The target was the bacterial manganese transport regulator.

Target sequence: MTPSKENYLKVLLELSGGKEVHSSDVANALGVTRASVSCMMKRLRDEGYVVKEKYGAVSLTEKGLKEAANVKRRYNLLKLFFVRILGVDTATAAEDACRIEHIISPESISKIHERLNCI

Starting antibody Fv, with heavy (HC) and light (LC) chains each numbered sequentially: VH: EVQLLESGGGLVQPGGSLRLSCAASGFKFGYYQMSWVRQAPGKGLEWVSSIGLFGDEIYYADSVKGRFTISRDNSKNTLYLQMNSLRAEDTAVYYCARDDIDYYYPYSAFAVWGQGTTVTVSS VL: QAVLTQPASLSASPGASASLTCTLRSGINVGLFDIYWYQQKPGSPPQYLLRYASDSDKQQGSGVPSRFSGSKDASANAGILLISGLQSEDEADYYCMIWRNSKAVFGGGTKLTVL

Here is the predicted structure of the unmutated complex.
């Protein structure tokens, strides 16, 4: 899963808080063109992460939801680790967590989680 | 309209069992971490348990661990709490709460609450 | 020792401000925790008000008026809920909460009376 695909899935999850999500909403949220969104959505549909709904709405499949939720979990654990364990300012912690969430290994996240449970 | 409706409360003897249900509507239930929070009569709030989107992130308060089991059925938009070996101190109103999906436990806010269902444990 | 301590009651006049405190146990540094606040009126479930970690990391609950705000007092090791422009409907119980050791911990609650 590439960082770009993960960002699209994460944004889809965040926008899905009880409303229909359209490609224009994703374009606005990511600051990209509608053409770029259309191209990525086709890839995500072809790979089984999203489906097209009535009236042009988009939703996550179970596979897509799982990947989006995993990215959100990594972000939250990283941010908490930077703040509570390392004492990093909350704004800096959020920025660093956002950058690292796509590349950190499952082993490292597991160890971070274990360390957080000791405090 | 977002709704959480708890049911299954009642009067039970110590050592007994109950299963609580929380029917969800008006939102994509499978997208949200869900929790149970209880409130004994005249007392404050006490977190009971939380469960992740796929049932793979389950946490319990120490007071209920080993006796209560949280579960969910996303195809039925329903959250459950199986309560075994009930004690008098389990007497409370039990609330179903929807966590905010933007936060992973332990950052979860209890953003939306049901009306609660009452469990009374007495002989 | 209670993890979070709130005064049992507080009174304030309509139009004034109320400052509700949530003091963390000695050895638990308020600077490292998000403080969540809830309002509960008699006969009703709690309602999420807001979360405060810092001025740059906070969240207002859906539909919660801006006269509700959060802060921290590091010298008192406490989270603060400020309610300005008090209205009669603000009379309620108020709970703080933190996540610690993978568990949610609530304070005992403060009953706010608006006279």
């Amino acid at each position: 899963m590439t960082p770009s695909k993960e960002n699209y899935l994460k944004v889809l999850l965040e926008l899905s808080g009880g409303k229909e999500v359209h490609s224009s909403d994703v374009a606005n949220a990511l600051g990209v063109t509608r053409a770029s969104v259309s191209c990525m959505m086709k890839r995500l549909r072809d790979e089984g992460y999203v489906v097209k709904e009535k009236y042009g709405a988009v939703s996550l499949t179970e596979k897509g939801l799982k990947e989006a939720a995993n990215v959100k979990r990594r972000y939250n654990l990283l941010k908490l680790f930077f703040v509570r364990i390392l004492g990093v300012d909350t704004a800096t912690a959020a920025e660093d967590a956002c950058r690292i969430e796509h590349i950190i290994s499952p082993e490292s996240i597991s160890k971070i989680h274990e360390r957080l449970n000791c405090i | 309209e977002v709704q959480l409706l708890e049911s299954g409360g009642g009067l039970v003897q110590p050592g007994g069992s109950l299963r609580l249900s929380c029917a969800a509507s008006g939102f994509k239930f499978g997208y949200y971490q869900m929790s149970w929070v209880r409130q004994a009569p005249g007392k404050g709030l006490e977190w009971v348990s939380s469960i992740g989107l796929f049932g793979d992130e389950i946490y319990y308060a120490d007071s209920v661990k080993g006796r209560f089991t949280i579960s969910r059925d996303n195809s039925k938009n329903t959250l459950y709490l199986q309560m075994n070996s009930l004690r008098a101190e389990d007497t409370a109103v039990y609330y179903c709460a929807r966590d905010d999906i933007d936060y992973y436990y332990p950052y979860s806010a209890f953003a939306v609450w049901g009306q609660g269902t009452t469990v009374t444990v007495s002989s | 020792q209670a993890v979070l301590t709130q005064p049992a009651s507080l009174s304030a006049s309509p139009g004034a401000s109320a400052s509700l405190t949530c003091t963390l146990r000695s050895g638990i540094n308020v600077g490292l925790f998000d403080i969540y606040w809830y309002q509960q009126k008699p006969g009703s479930p709690p309602q999420y008000l807001l979360r405060y970690a810092s001025d740059s990391d906070k969240q207002q609950g859906s539909g919660v008026p801006s006269r509700f705000s959060g802060s921290k007092d590091a010298s008192a090791n406490a989270g603060i809920l400020l309610i300005s422009g008090l209205q009669s409907e603000d009379e309620a119980d108020y709970y703080c909460m933190i996540w610690r050791n993978s568990k949610a911990v609530f304070g005992g609650g403060t009953k706010l009376t608006v006279l």

All structures and binding effects described here were inferred by computation rather than observed.

## Step 1: HC Y31->N

HC Y31->N likely gave a poorer binder than the running best, at this point the starting design. The tyrosine, in CDR-H1, had rested against target L13, S16, L60 and L65, a largely hydrophobic patch suited to an aromatic ring. With the small, polar asparagine, the antibody adopted a different pose, in which the new residue formed a hydrogen bond with target R84. The substitution was not kept.

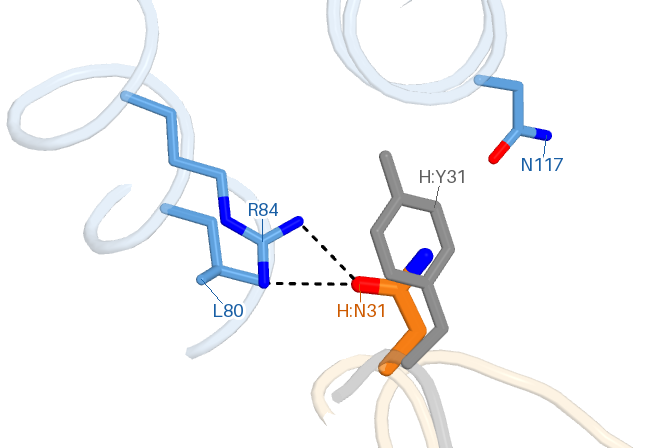
HC Y31->N near target L80, R84 and N117, with the earlier binder superimposed on the new pose, the old side chain in gray, the new in orange and target residues in blue. Throughout, dashed lines are the polar contacts of just the one model drawn; a bond that most other predictions lack is treated as absent in the text.

## Step 2: HC Y31->V

In terms of binding the target, HC Y31->V presumably made the antibody inferior to the running best. Valine still touched target L13 and L65 but no longer reached S16 or L60, while the neighbouring HC Y32 gained a contact with target G17. Hydrophobic character alone apparently could not replace the reach of the ring, and tyrosine stayed.

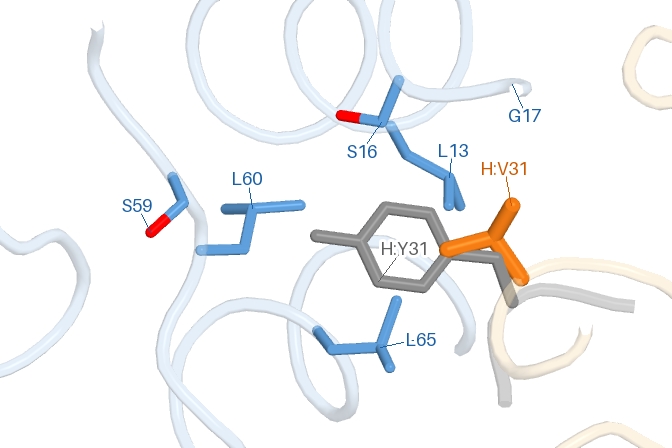
HC Y31->V with target L13, S16, G17, L60 and L65.

## Step 3: HC D102->P

Under HC D102->P, the interface was predicted to become neither stronger nor weaker. The aspartate, in CDR-H3, had made a backbone hydrogen bond to target K72. Proline instead lay against target L13 and G17, and HC I101 lost its own contact with that leucine. The gains and losses may have cancelled, and the running best was unchanged.

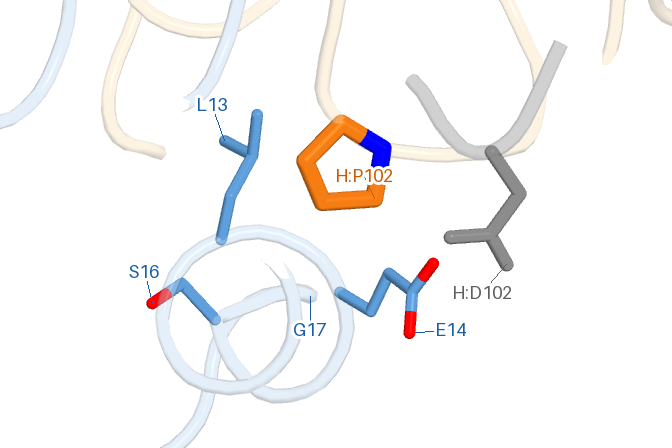
HC D102->P with target L13, E14, S16 and G17, the earlier binder superimposed on the new pose.

## Step 4: HC Y31->K

HC Y31->K likely produced a far poorer binder than the running best and was set aside. The variant could not be placed reliably on the target, so no contacts could be assigned to the lysine. Plausibly, a flexible, charged side chain was a poor match for the target leucines that had accommodated the ring.

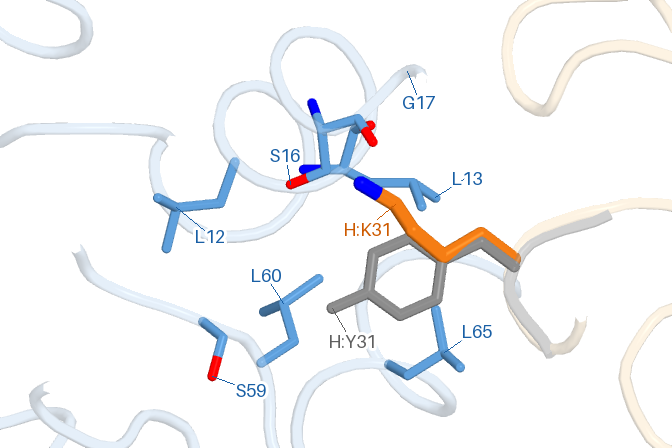
HC Y31->K superimposed on the earlier design's pose, with target L13, S16, L60 and L65.

## Step 5: HC D102->E

HC D102->E presumably left binding on par with the running best. Glutamate preserved both the negative charge and the backbone hydrogen bond to target K72, an interaction that should depend little on side-chain length. Aspartate was retained.

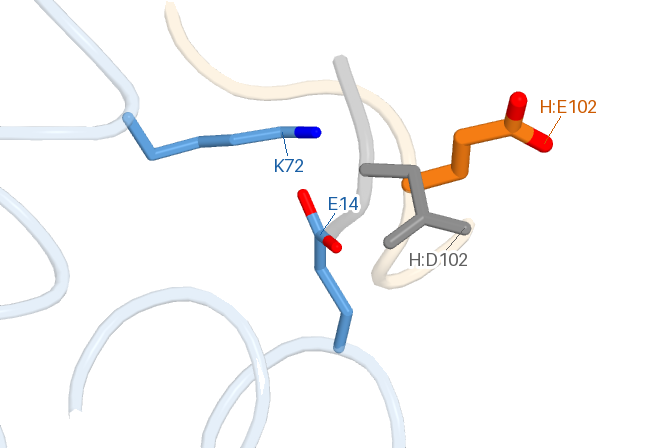
HC D102->E with target E14 and K72.

## Step 6: HC Y104->F

Under HC Y104->F, the modelled interface became stronger. This CDR-H3 tyrosine had only grazed target K72 and N76, whereas phenylalanine settled against target L13, A69 and K72. Removing the hydroxyl, which is costly to bury without a partner, probably let the ring sit closer to the two nonpolar residues and the aliphatic stem of the lysine. The variant became the running best.

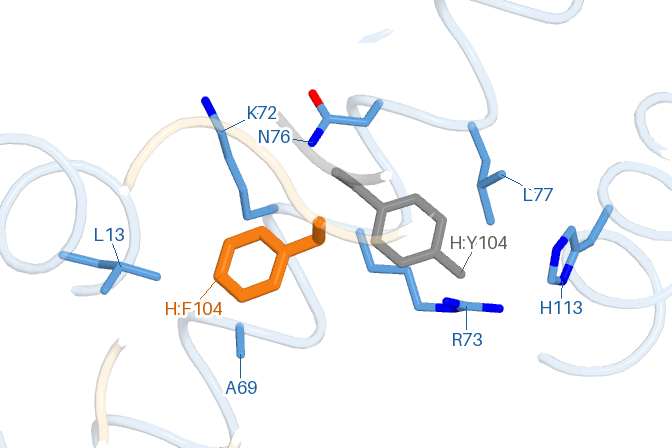
HC Y104->F with target L13, A69, K72 and N76.

## Step 7: LC D34->S

LC D34->S likely yielded a much poorer binder than the running best. The aspartate, in CDR-L1, had made only marginal contact with target R84, and serine made no consistent contact at all. The pose nevertheless shifted, and both HC I101 and HC F104 came away from target L13. The aspartate may have helped to orient the antibody through its charge or by shaping its loop, although its direct contact did not explain so large an effect. It was left in place.

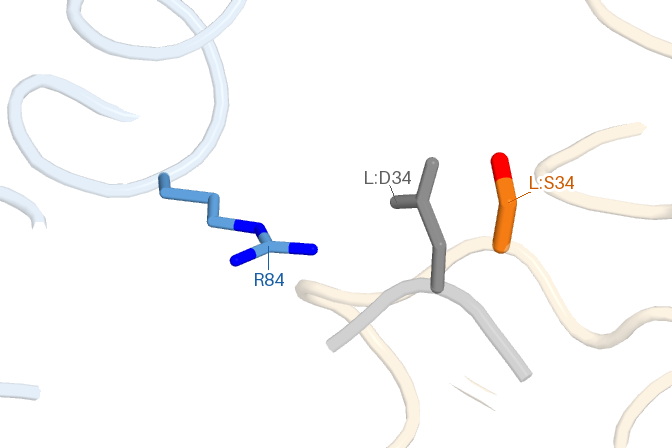
LC D34->S with target R84.

## Step 8: LC F33->W

In terms of binding, LC F33->W presumably made the antibody superior to the running best. In that design the CDR-L1 phenylalanine had touched target I119. Tryptophan lay against target R84 instead, and LC R100 gained a hydrogen bond to the backbone of target I119. A broad, electron-rich indole is generally a good partner for arginine, which may have contributed alongside the new bond. The substitution was carried forward with HC F104.

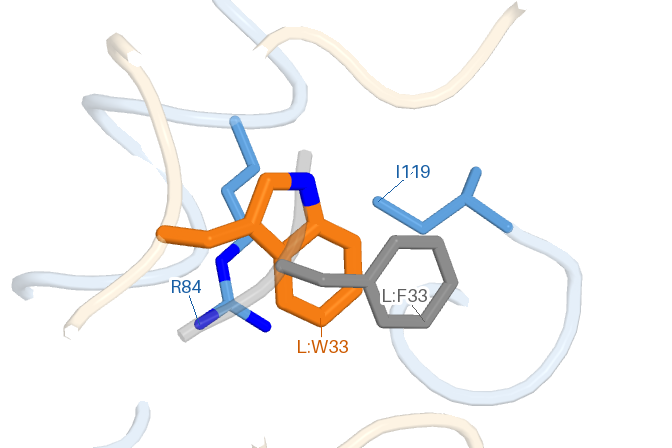
LC F33->W with target R84 and I119.

## Step 9: HC Y107->F

Under HC Y107->F, the computed strength of the interface stayed about the same. Either ring at this CDR-H3 position touched target L80, and phenylalanine also reached target N76. Elsewhere, LC W33 gained contact with target I119, while HC E57 lost its packing against target R73. The hydroxyl thus seemed dispensable, but removing it brought no advantage, and tyrosine was kept.

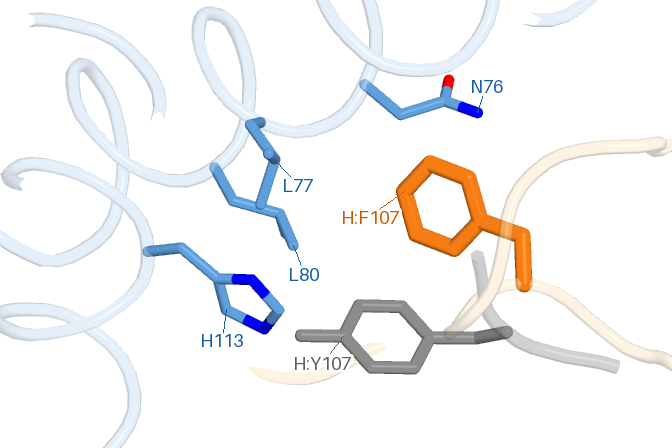
HC Y107->F with target N76, L77, L80 and H113.

## Step 10: HC G30->R

HC G30->R likely gave a better binder than the running best. Glycine, in CDR-H1, had merely brushed target L65, whereas arginine formed a hydrogen bond to the backbone of target L60. Its long side chain, rich in hydrogen-bond donors, could plausibly span a gap that glycine left open. In addition, LC W33 gained contact with target I119 and LC S54 formed a hydrogen bond with target T90, so the benefit may not have been wholly local. The arginine joined HC F104 and LC W33 in the running best.

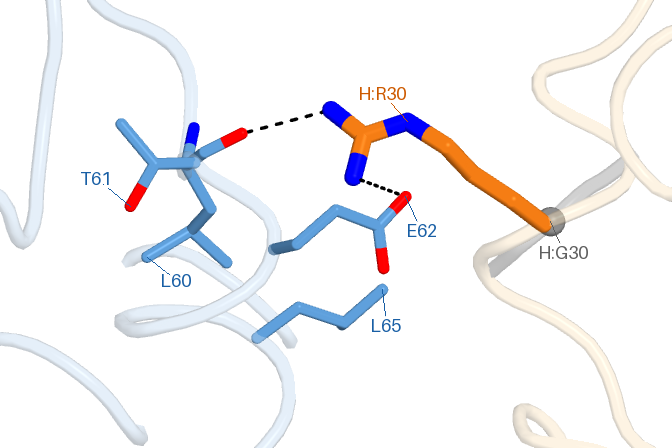
HC G30->R with target L60, T61, E62 and L65.

## Step 11: HC I101->Y

HC I101->Y presumably made binding inferior to that of the running best. Tyrosine at this CDR-H3 position met the same target residues as isoleucine, namely L13, E14 and G17, so the local contacts did not explain the outcome. The hydrogen bond between LC S54 and target T90 was lost, perhaps because the bulkier ring altered how the antibody was seated. The substitution was discarded.

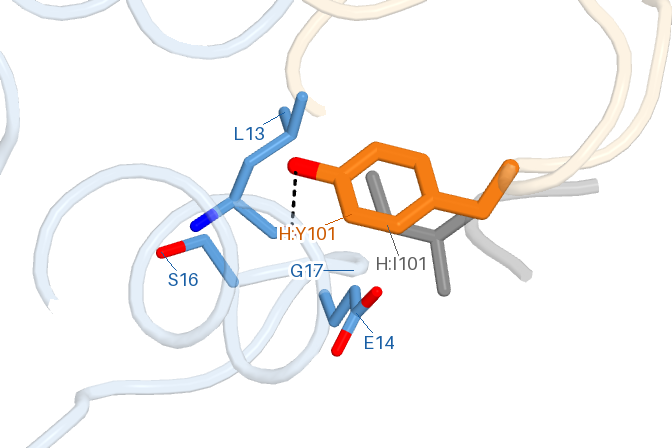
HC I101->Y with target L13, E14, S16 and G17.

## Step 12: LC D57->R

Under LC D57->R, the interface was predicted to become far weaker. The CDR-L2 aspartate had formed a salt bridge with target K79, and arginine placed a positive charge beside that same lysine. Although the arginine touched target T90 and HC R30 gained contact with target L65, LC S54 lost its bond to target T90 and HC P106 parted from target L77. The exchange of attraction for repulsion was the most probable cause, and aspartate remained.

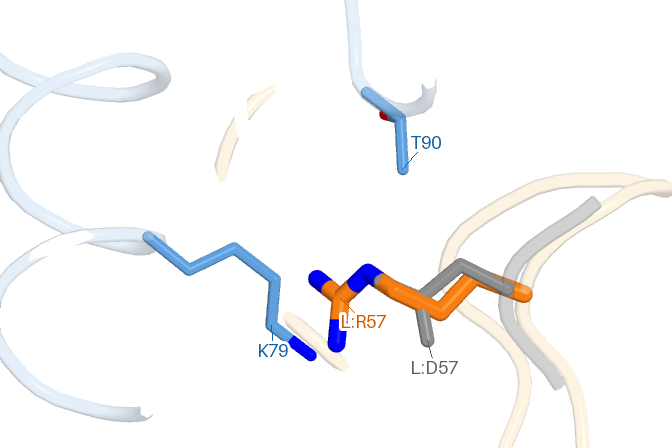
LC D57->R with target K79 and T90.

## Step 13: HC I101->H

HC I101->H likely resulted in a poorer binder than the running best. Histidine gave up the contacts with target L13, E14 and G17 and only skimmed target K72, while HC P106 lost contact with target L77. Together with the tyrosine variant, this suggested that the site suited a branched aliphatic side chain better than a ring bearing polar atoms. Isoleucine was retained.

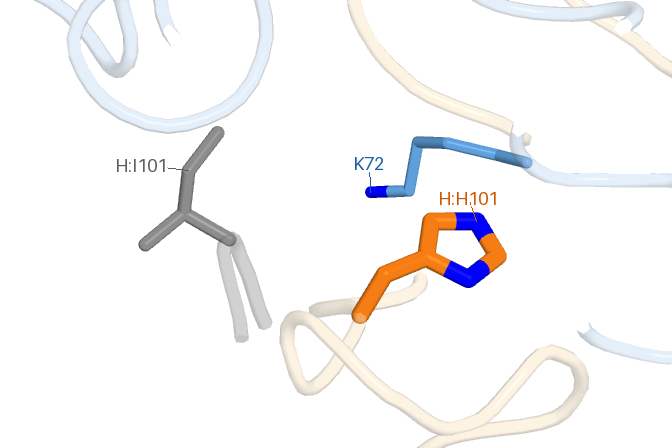
HC I101->H with target K72, the earlier binder superimposed on the new pose.

## Step 14: HC Y31->T

In terms of binding, HC Y31->T presumably made the antibody far inferior to the running best, and it was not adopted. Tyrosine had covered target L13, S16, L60 and L65 and, in this design, also formed a hydrogen bond to the L60 backbone. Threonine kept only the L13 contact, and HC P106 again left target L77. New contacts of HC Y32 with target G17 and of LC D57 with target T90 apparently did not compensate. Like valine, threonine was probably too short to cover the patch.

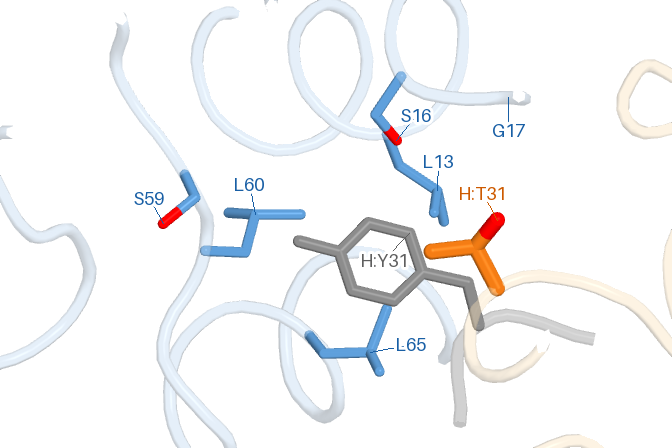
HC Y31->T with target L13, S16, G17, L60 and L65.

## The resulting design

The best design overall carried HC G30->R + HC Y104->F + LC F33->W. It was predicted to bind far better than the starting design, and its interface was modelled with confidence.

Final sequence: VH: EVQLLESGGGLVQPGGSLRLSCAASGFKFRYYQMSWVRQAPGKGLEWVSSIGLFGDEIYYADSVKGRFTISRDNSKNTLYLQMNSLRAEDTAVYYCARDDIDYFYPYSAFAVWGQGTTVTVSS VL: QAVLTQPASLSASPGASASLTCTLRSGINVGLWDIYWYQQKPGSPPQYLLRYASDSDKQQGSGVPSRFSGSKDASANAGILLISGLQSEDEADYYCMIWRNSKAVFGGGTKLTVL

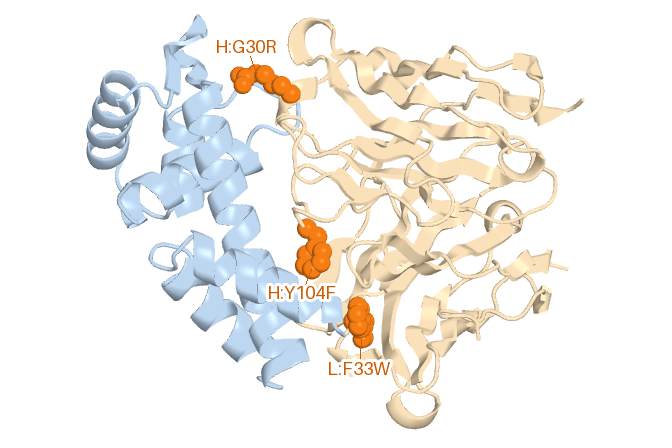
The whole final complex, with the target in pale blue, the binder in pale orange and the side chains that differ from the start as orange spheres.

The predictions favored a binder that covered the target's exposed leucines and made polar contacts around them. The patch formed by target L13, L60 and L65 was best served by tyrosine at HC 31, flanked by an arginine at HC 30 that reached the target backbone and by the aliphatic HC I101. HC L53 and HC F54 also lay against target L65, although neither was varied. At HC 104, a ring without a hydroxyl was preferred, and in the final model it rested on target N76 and L80.

On the light chain, the predictions favored a large aromatic at LC 33 against target R84 and I119, aspartate at LC 34, and a negative charge at LC 57 opposite target K79. HC 102 and HC 107 tolerated the substitutions tried, without benefit. The changes to avoid, on these predictions, were a small or charged residue at HC 31, tyrosine or histidine at HC 101, serine at LC 34, and a positive charge facing target K79.